# Designing a minibinder against a bacterial 23S rRNA methyltransferase

The chemical problem at this site on a bacterial 23S rRNA methyltransferase is that greasy side chains lie interspersed with amides, charges and exposed loop backbone. A binder has to cover the nonpolar surface without leaving buried polar groups short of hydrogen-bond partners.

Target sequence: MSKNHEWDHRRGYSVVALENPRNSINVGQILRGAFCFRANYVVVAGRKWESDQDFQDPEMPLPADTPKAWRHVPLVYKDSIQESLPFGCTPVAIEMTENAISLADFVHPERAMYVFGSEYGGIKQETVNWCEKTVYIPTRVSLNLAVTVNLVLYDRMNKRHGLNLPKDDLEKFGI

The starting design was a 76-residue minibinder with three helices: SNKDKQVEYVKSYRASIEAVFEYLVLNEKNLKILEKAMEKALKIAEKAEKTGDKKDINEFFELLNKITDGFIKFMQ

Co-folded model of the target and the binder:
Amino acid sequence: MSKNHEWDHRRGYSVVALENPRNSINVGQILRGAFCFRANYVVVAGRKWESDQDFQDPEMPLPADTPKAWRHVPLVYKDSIQESLPFGCTPVAIEMTENAISLADFVHPERAMYVFGSEYGGIKQETVNWCEKTVYIPTRVSLNLAVTVNLVLYDRMNKRHGLNLPKDDLEKFGI
Amino acid sequence: SNKDKQVEYVKSYRASIEAVFEYLVLNEKNLKILEKAMEKALKIAEKAEKTGDKKDINEFFELLNKITDGFIKFMQ
């Protein structure tokens, strides 16, 4: 590998891959989080999502005057997670399994595809078995899909690049 | 209805914020600002869940957008 391929290790390359997502509100929030934490694109895999009419709902809870920045993150449709893997990326399943690594202890690969399952059934066992690593978030309850994605992407950005958040000033943070 | 769908989404999101907060208290170095942001989000989510009013639901989603903008601002 040439020195030009050892670009900024702090940012790296990341993809969010969603297997059979069911709720378009989640996909919208995931696209916003992907833009925020600089994921390269989002994949939606599975025939069920491709036929979902929820994206056509004119009453989706998106503010009318909100900047459309999250629309600048490519949204790619594929038949399967496995065909979506970019060259050199580690496929990382985000799922509670007996051999999963806690997110708290996880060292994020420079190039990663993070795989998340449906709101109701999680990730197919075949897909989990195919992934190189499995990571879980040690919470008492299952998390909303968009929250799960955003936490993983936050954790990646914080560990690999770092975040210089204001100590405790909400006004400086913008809320 | 679409309103009921939004209220159920807020409920799910609120429960997740509570769980994430517990996780971050144990594991996170940026705790103080994240704790304050999450407490504000929980308060606004609770109101939206309780009332179901479109105004309150919109305020919740607008807060999520502002939190995202805050992170973007400080990623340099």
């Amino acid at each position: 590998m040439s020195k030009n391929h050892e670009w900024d290790h702090r940012r790296g390359y990341s993809v969010v891959a969603l297997e059979n997502p069911r709720n378009s509100i989640n996909v919208g929030q995931i696209l916003r989080g992907a833009f925020c934490f600089r994921a390269n694109y989002v994949v939606v895999a599975g025939r069920k999502w491709e036929s979902d009419q929820d994206f056509q709902d004119p009453e989706m809870p998106l503010p009318a005057d909100t900047p459309k920045a999250w629309r600048h993150v490519p949204l790619v449709y594929k038949d399967s997670i496995q065909e979506s893997l970019p060259f050199g990326c580690t496929p990382v399943a985000i799922e509670m399994t007996e051999n999963a690594i806690s997110l708290a202890d996880f060292v994020h690969p420079e190039r990663a595809m993070y795989v998340f399952g449906s709101e109701y059934g999680g990730i197919k066992q075949e897909t989990v078995n195919w992934c190189e690593k499995t990571v879980y978030i040690p919470t008492r309850v299952s998390l909303n899909l968009a929250v799960t994605v955003n936490l993983v992407l936050y954790d990646r950005m914080n560990k690999r690049h770092g975040l210089n958040l204001p100590k405790d000033d909400l006004e400086k943070f913008g809320i | 209805s679409n309103k009921d769908k939004q209220v159920e989404y807020v409920k799910s999101y609120r429960a997740s914020i509570e769980a994430v907060f517990e996780y971050l208290v144990l594991n996170e170095k940026n705790l103080k600002i994240l704790e304050k942001a999450m407490e504000k989000a929980l308060k606004i989510a609770e109101k939206a869940e309780k009332t179901g009013d479109k105004k309150d639901i919109n305020e919740f989603f607008e807060l999520l957008n502002k939190i995202t903008d805050g992170f973007i601002k400080f990623m340099q």

A script chose swaps in the binder, and each candidate was compared with its parent, the best design up to that point. All structures, and all verdicts on whether binding rose, fell or held steady, were computed rather than measured.

## 1. Y9E

Y9E, in helix 1, scored above the starting design. The tyrosine had rested on target I25 and N26, hydrogen bonding to the latter. Glutamate kept the I25 contact but bonded to target N23, while binder Y13 took over N26 and settled against target Q29 and N144. That rearrangement probably outweighed some lost helix 3 contacts, and this candidate became the parent.

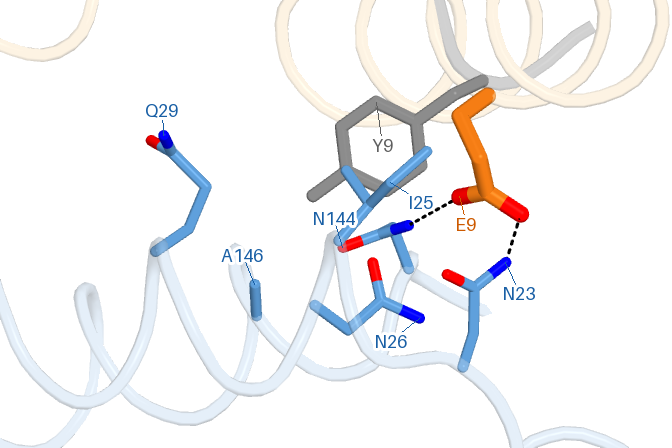
Y9E near target N23, I25 and N26, with the old side chain gray, the new one orange and target residues blue. Here and below, any dashes link polar atoms that lie close in one sampled model; a bond that most other predictions lack is treated as absent in the text.

## 2. F61Y

With F61Y in helix 3, the design ranked lower and was dropped. Either ring lay against target I25, so the local contacts explained little. One possibility is that the added hydroxyl shed water beside a nonpolar side chain without finding a partner in return.

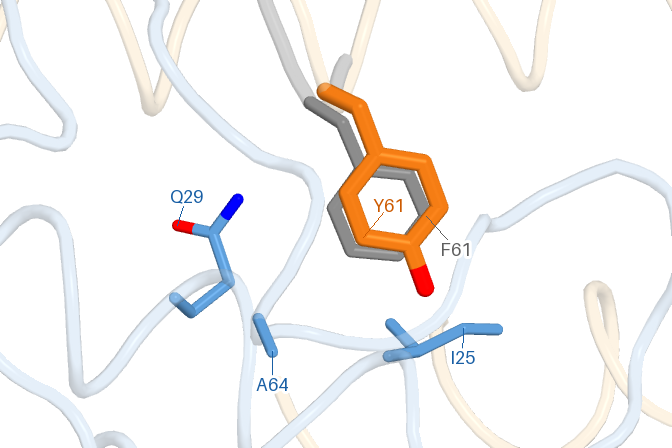
F61Y with target I25, Q29 and A64.

## 3. I33V

I33V scored level with the parent, which stayed in place. The shorter helix 2 side chain gave up target L165, D168 and D169 but still reached P166, L170 and F173. Its backbone hydrogen bond to target K167 also survived, suggesting that the retained contacts were sufficient.

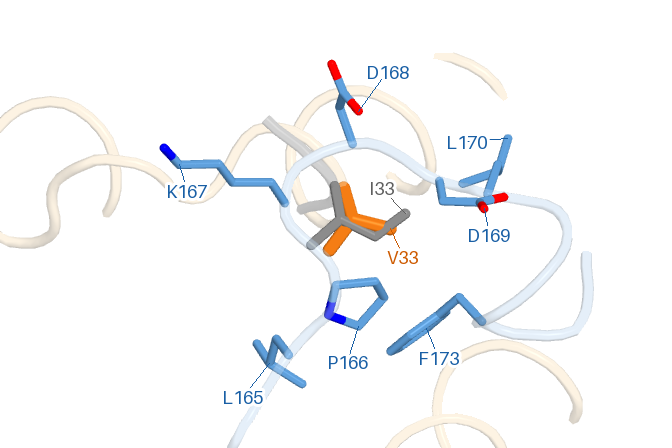
I33V beside target L165 through L170 and F173.

## 4. Q6L+I33V

The pair Q6L+I33V ranked higher and was carried forward. In helix 1, Q6 had only grazed target I25, and leucine grazed both I25 and P63. V33 sat against target P166, D168, L170 and F173, while binder L34 gained target F173 and binder K66 gained target I175. Since I33V alone had been neutral, Q6L or the combination seemed responsible, though leucine's faint contacts hardly explained it.

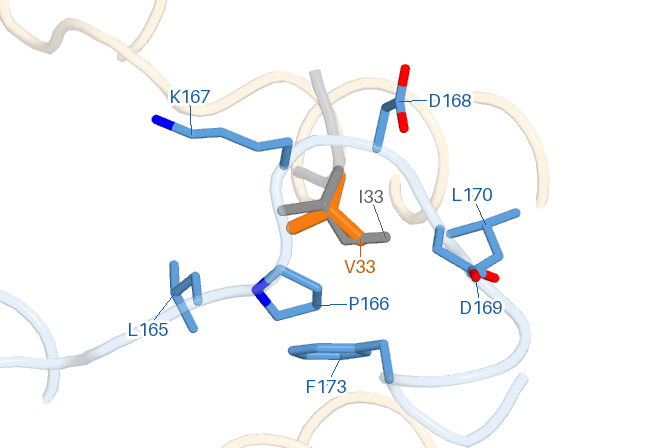
The I33V swap with target P166, D168, L170 and F173.

## 5. V20I+L63H

V20I+L63H left the ranking about unchanged and was not kept. In helix 1, isoleucine added target V147 to the existing contacts with L143 and L151. In helix 3, histidine met target I175 as leucine had. Binder K40 lost its hydrogen bond to that residue's backbone, so small gains and losses may have cancelled.

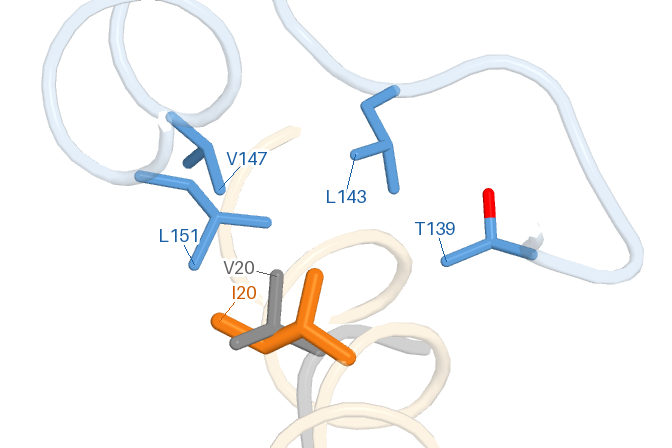
V20I among target T139, L143, V147 and L151.

## 6. Y13Q+E22G

Two helix 1 swaps, Y13Q+E22G, scored far below the parent. Y13 had nestled among target I25, Q29, N144, A146 and V147 while hydrogen bonding to N26, and glutamine merely brushed this patch. Glycine erased the salt bridge from binder E22 to target R140, and it also tends to destabilize helices. Either swap could have driven the drop.

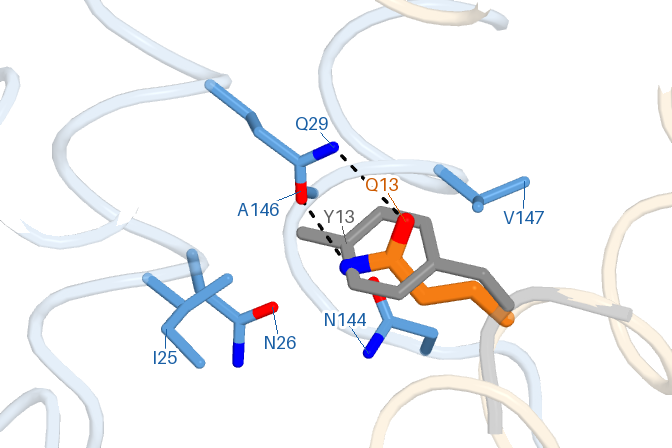
Y13Q with target I25, N26, Q29, N144 and V147.

## 7. N27Y

N27Y ranked alongside the parent and was set aside. At the end of helix 1, tyrosine kept asparagine's contact with target A104 and extended to P138. Elsewhere, binder L34 lost target F173 and binder F61 lost target P63. The larger side chain brought no net predicted benefit.

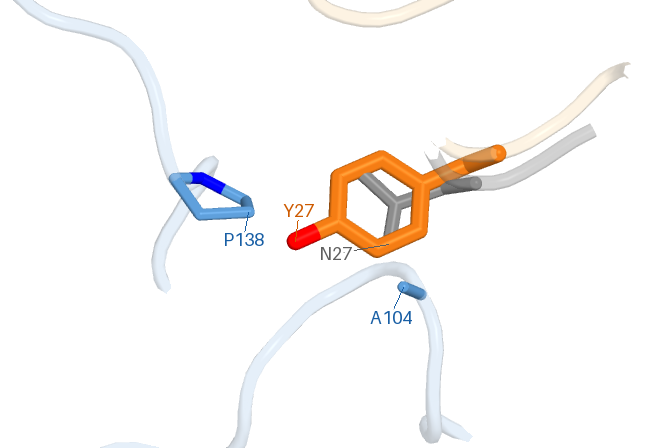
N27Y next to target A104 and P138.

## 8. E22A+L64I

The candidate carrying E22A+L64I ranked much lower. Alanine could not replace the salt bridge to target R140, while position 64, in helix 3, only skimmed target Q29 before and after. Alanine suits helices, so the lost charge pair was a natural suspect. However, β-branched isoleucine might also have disturbed the binder's own packing, and the two effects were not separated.

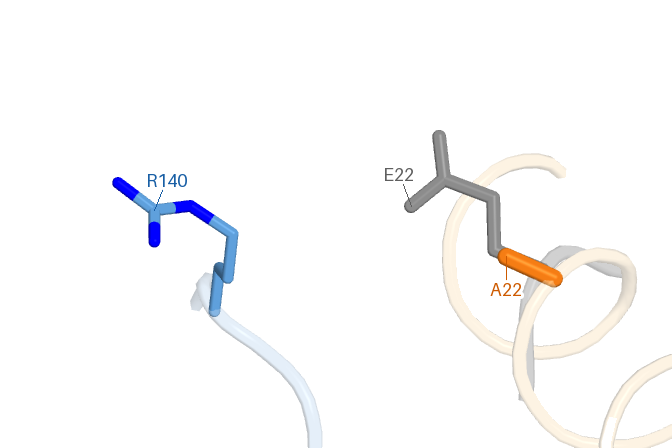
E22A opposite target R140.

## 9. Y13F

Y13F scored below the parent. Phenylalanine preserved the ring's contacts with target I25, Q29, N144, A146 and V147, but had no hydroxyl to offer N26. This clean comparison suggested that the hydrogen bond itself contributed to predicted binding, plausibly by satisfying an amide that the ring shielded from water.

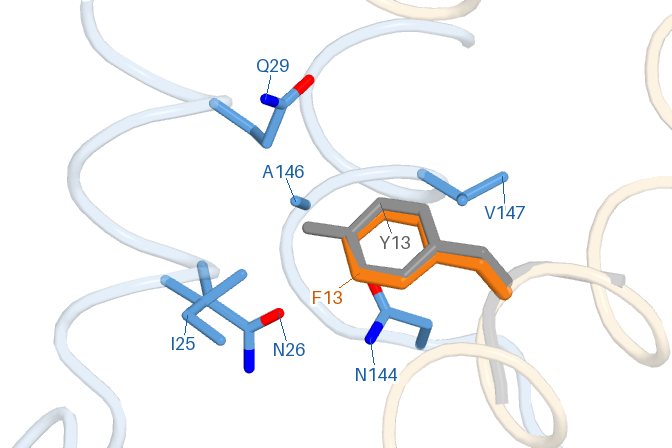
Y13F with target N26, Q29, A146 and V147.

## 10. V33I

Restoring isoleucine with V33I produced a near tie, so valine stayed. The extra methyl group recovered target L165 and D169, while binder L34 lost target F173. Position 33 evidently accepted either residue, which pointed to Q6L as the useful part of candidate 4.

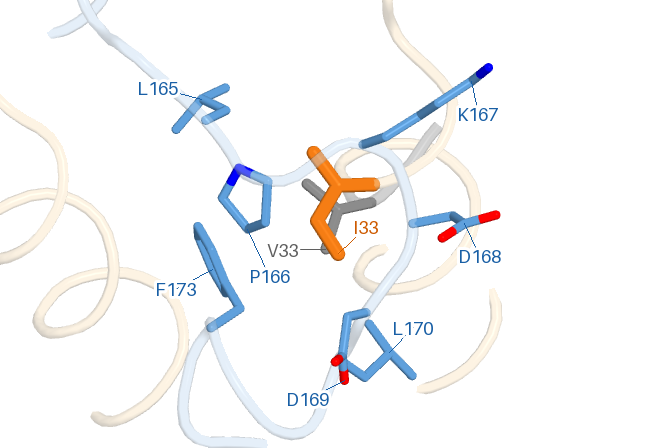
V33I beside target L165 through L170 and F173.

## 11. Y13I+F71W

Y13I+F71W scored far below the parent. Isoleucine retained only target N144 from the tyrosine's patch and lost the bond to N26. In helix 3, tryptophan touched the same target residues as F71 had: F37, Y154, L163, L165 and F173. The clearest damage was at position 13, but the bulkier ring may have contributed, since binder V33 and L34 also lost contacts.

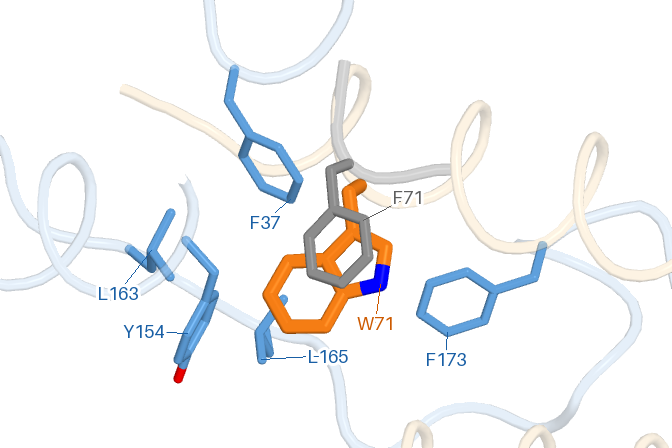
F71W among target F37, Y154, L163, L165 and F173.

## 12. Q76L

At the binder's C-terminus, Q76L ranked lower. Glutamine had lain along target G162, L163 and N164 and hydrogen bonded to N164. Leucine kept only a backbone hydrogen bond to target H161. This stretch of loop apparently suited a polar amide better than a hydrocarbon of similar size.

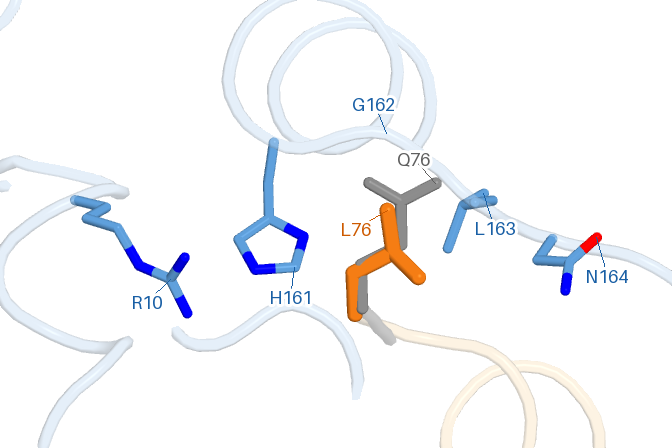
Q76L near target H161 through N164.

## 13. L34R

L34R, in helix 2, sent the design much lower in the ranking. Leucine had fitted against target Y154, L165 and F173, whereas arginine made only glancing contact with L170. Neighbouring binder residues K32 and V33 lost contacts too. The hydrophobic cluster probably could not accommodate a long, charged side chain.

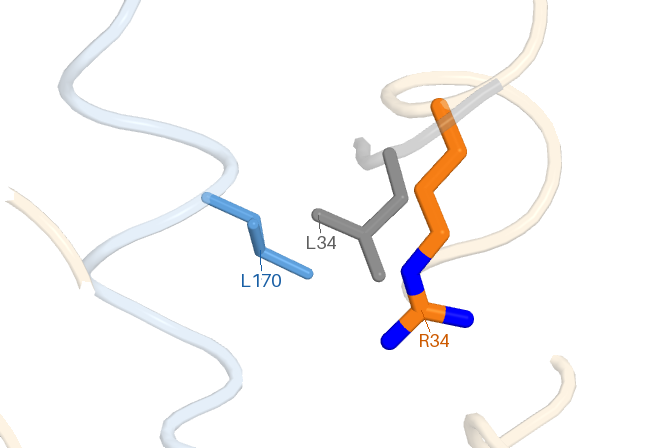
L34R near target L170, with the old binder superimposed on the new pose.

## 14. K3E+Y13M

Together, K3E+Y13M scored below the parent. Position 3, early in helix 1, had no lasting target contact with either charge. Methionine held only target Q29, giving up the rest of the tyrosine's patch and the bond to N26. That fitted the other results at position 13, although an effect of K3E could not be excluded.

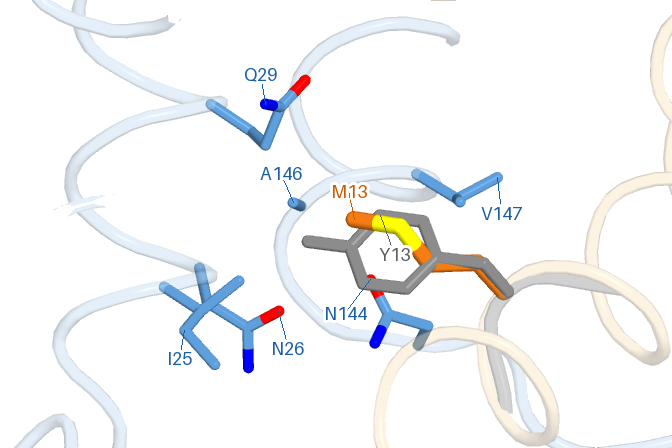
Y13M with target I25, N26, Q29 and N144.

## 15. L64M

L64M ranked far lower than the parent. Both side chains scarcely reached target Q29, so direct contact did not account for the drop. Nearby, binder I67 lost target F173 and I175, and binder K40 lost its bond to the I175 backbone. Leucine may have helped hold helices 2 and 3 in position against the target's tail.

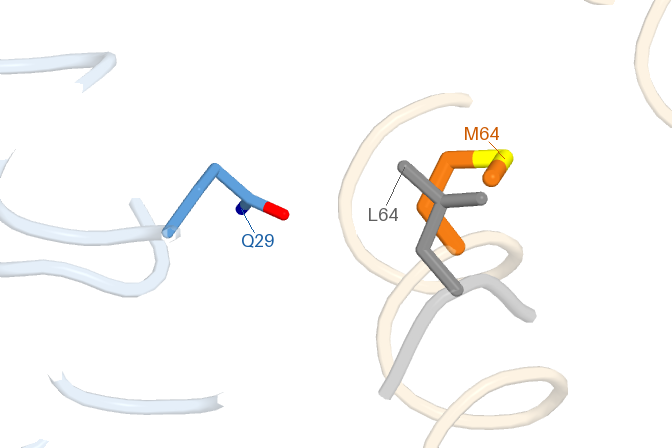
L64M near target Q29.

## 16. N2L+L31D

N2L+L31D scored above the parent and replaced it. At the start of helix 1, asparagine had only brushed target D54 and D57, whereas leucine settled onto F55 and D57. In the loop after that helix, D31 rested on target L165, which L31 had just grazed. Binder K36 also gained a salt bridge to target D168. Either region could have supplied the improvement, as neither swap was tried alone.

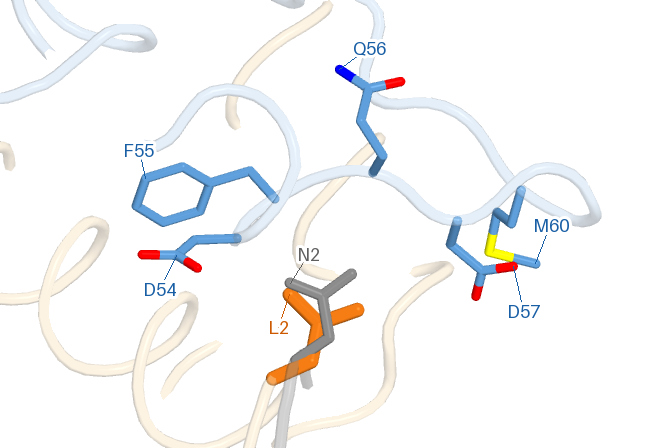
N2L with target D54, F55 and D57.

## 17. Y23E

Against the new parent, Y23E ranked lower. This helix 1 tyrosine had hydrogen bonded to the backbone of target A104 and pressed against A104, I137, P138 and L151. Glutamate only skirted target P138 and T139. A smaller, charged side chain was probably a poor match for that largely nonpolar pocket.

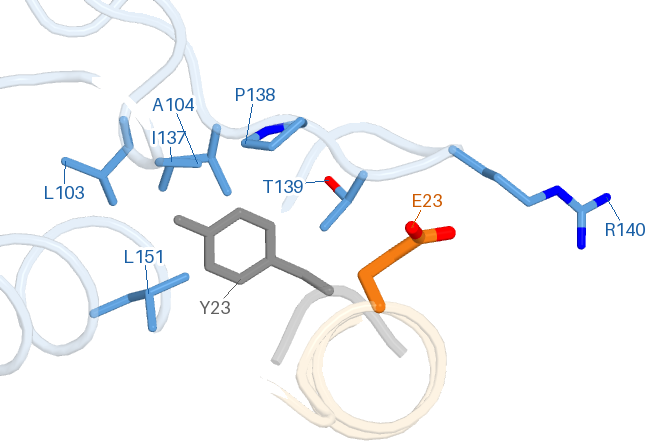
Y23E among target A104, I137, P138 and L151.

## 18. A37R

A37R, in helix 2, scored far below the parent. Alanine had sat just within reach of target L170 and I175, yet the much longer arginine made no stable target contact. Binder N27, K32 and V33 all lost contacts, suggesting that its bulk or charge shifted this part of the binder.

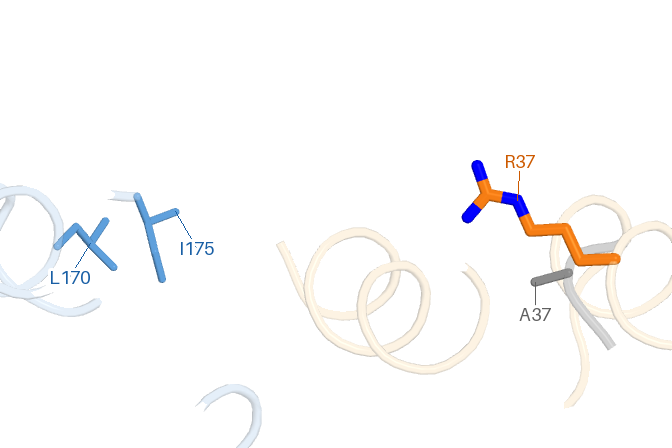
A37R near target L170 and I175.

## The resulting design

Candidate 16 was the best overall, carrying N2L+Q6L+Y9E+L31D+I33V. It ranked far higher than the starting design, and its interface was predicted with confidence.

Final sequence: SLKDKLVEEVKSYRASIEAVFEYLVLNEKNDKVLEKAMEKALKIAEKAEKTGDKKDINEFFELLNKITDGFIKFMQ

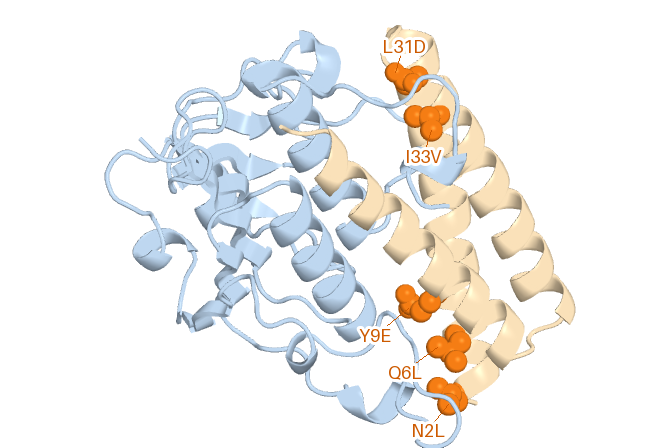
The whole final complex, with the target pale blue, the binder pale orange and side chains that differ from the start as orange spheres.

## What this target wants from a binder

Along helix 1, the predictions favored tyrosines at binder positions 13 and 23, each combining ring packing with a hydrogen bond, to target N26 and the A104 backbone respectively. Glutamate was preferred to tyrosine at position 9, facing target N23. Leucine at 6 appeared helpful, and L2 and D31 were favored as a pair. Binder E22 looked worth keeping for its salt bridge to target R140, though it was only removed alongside other swaps.

On helices 2 and 3, the favored designs covered the target's Y154, L165 and F173 region with hydrophobic side chains: L34, F71, F74 and either valine or isoleucine at 33. At the binder's end, glutamine 76 was preferred to leucine.

The predictions argued against charged replacements for binder Y23, L34 or A37, against removing the hydroxyl at 13, and against adding one at 61. They also favored keeping a small residue at 37 and leucine at 64. Both hardly touched the target, yet a single swap at either carried a large predicted cost.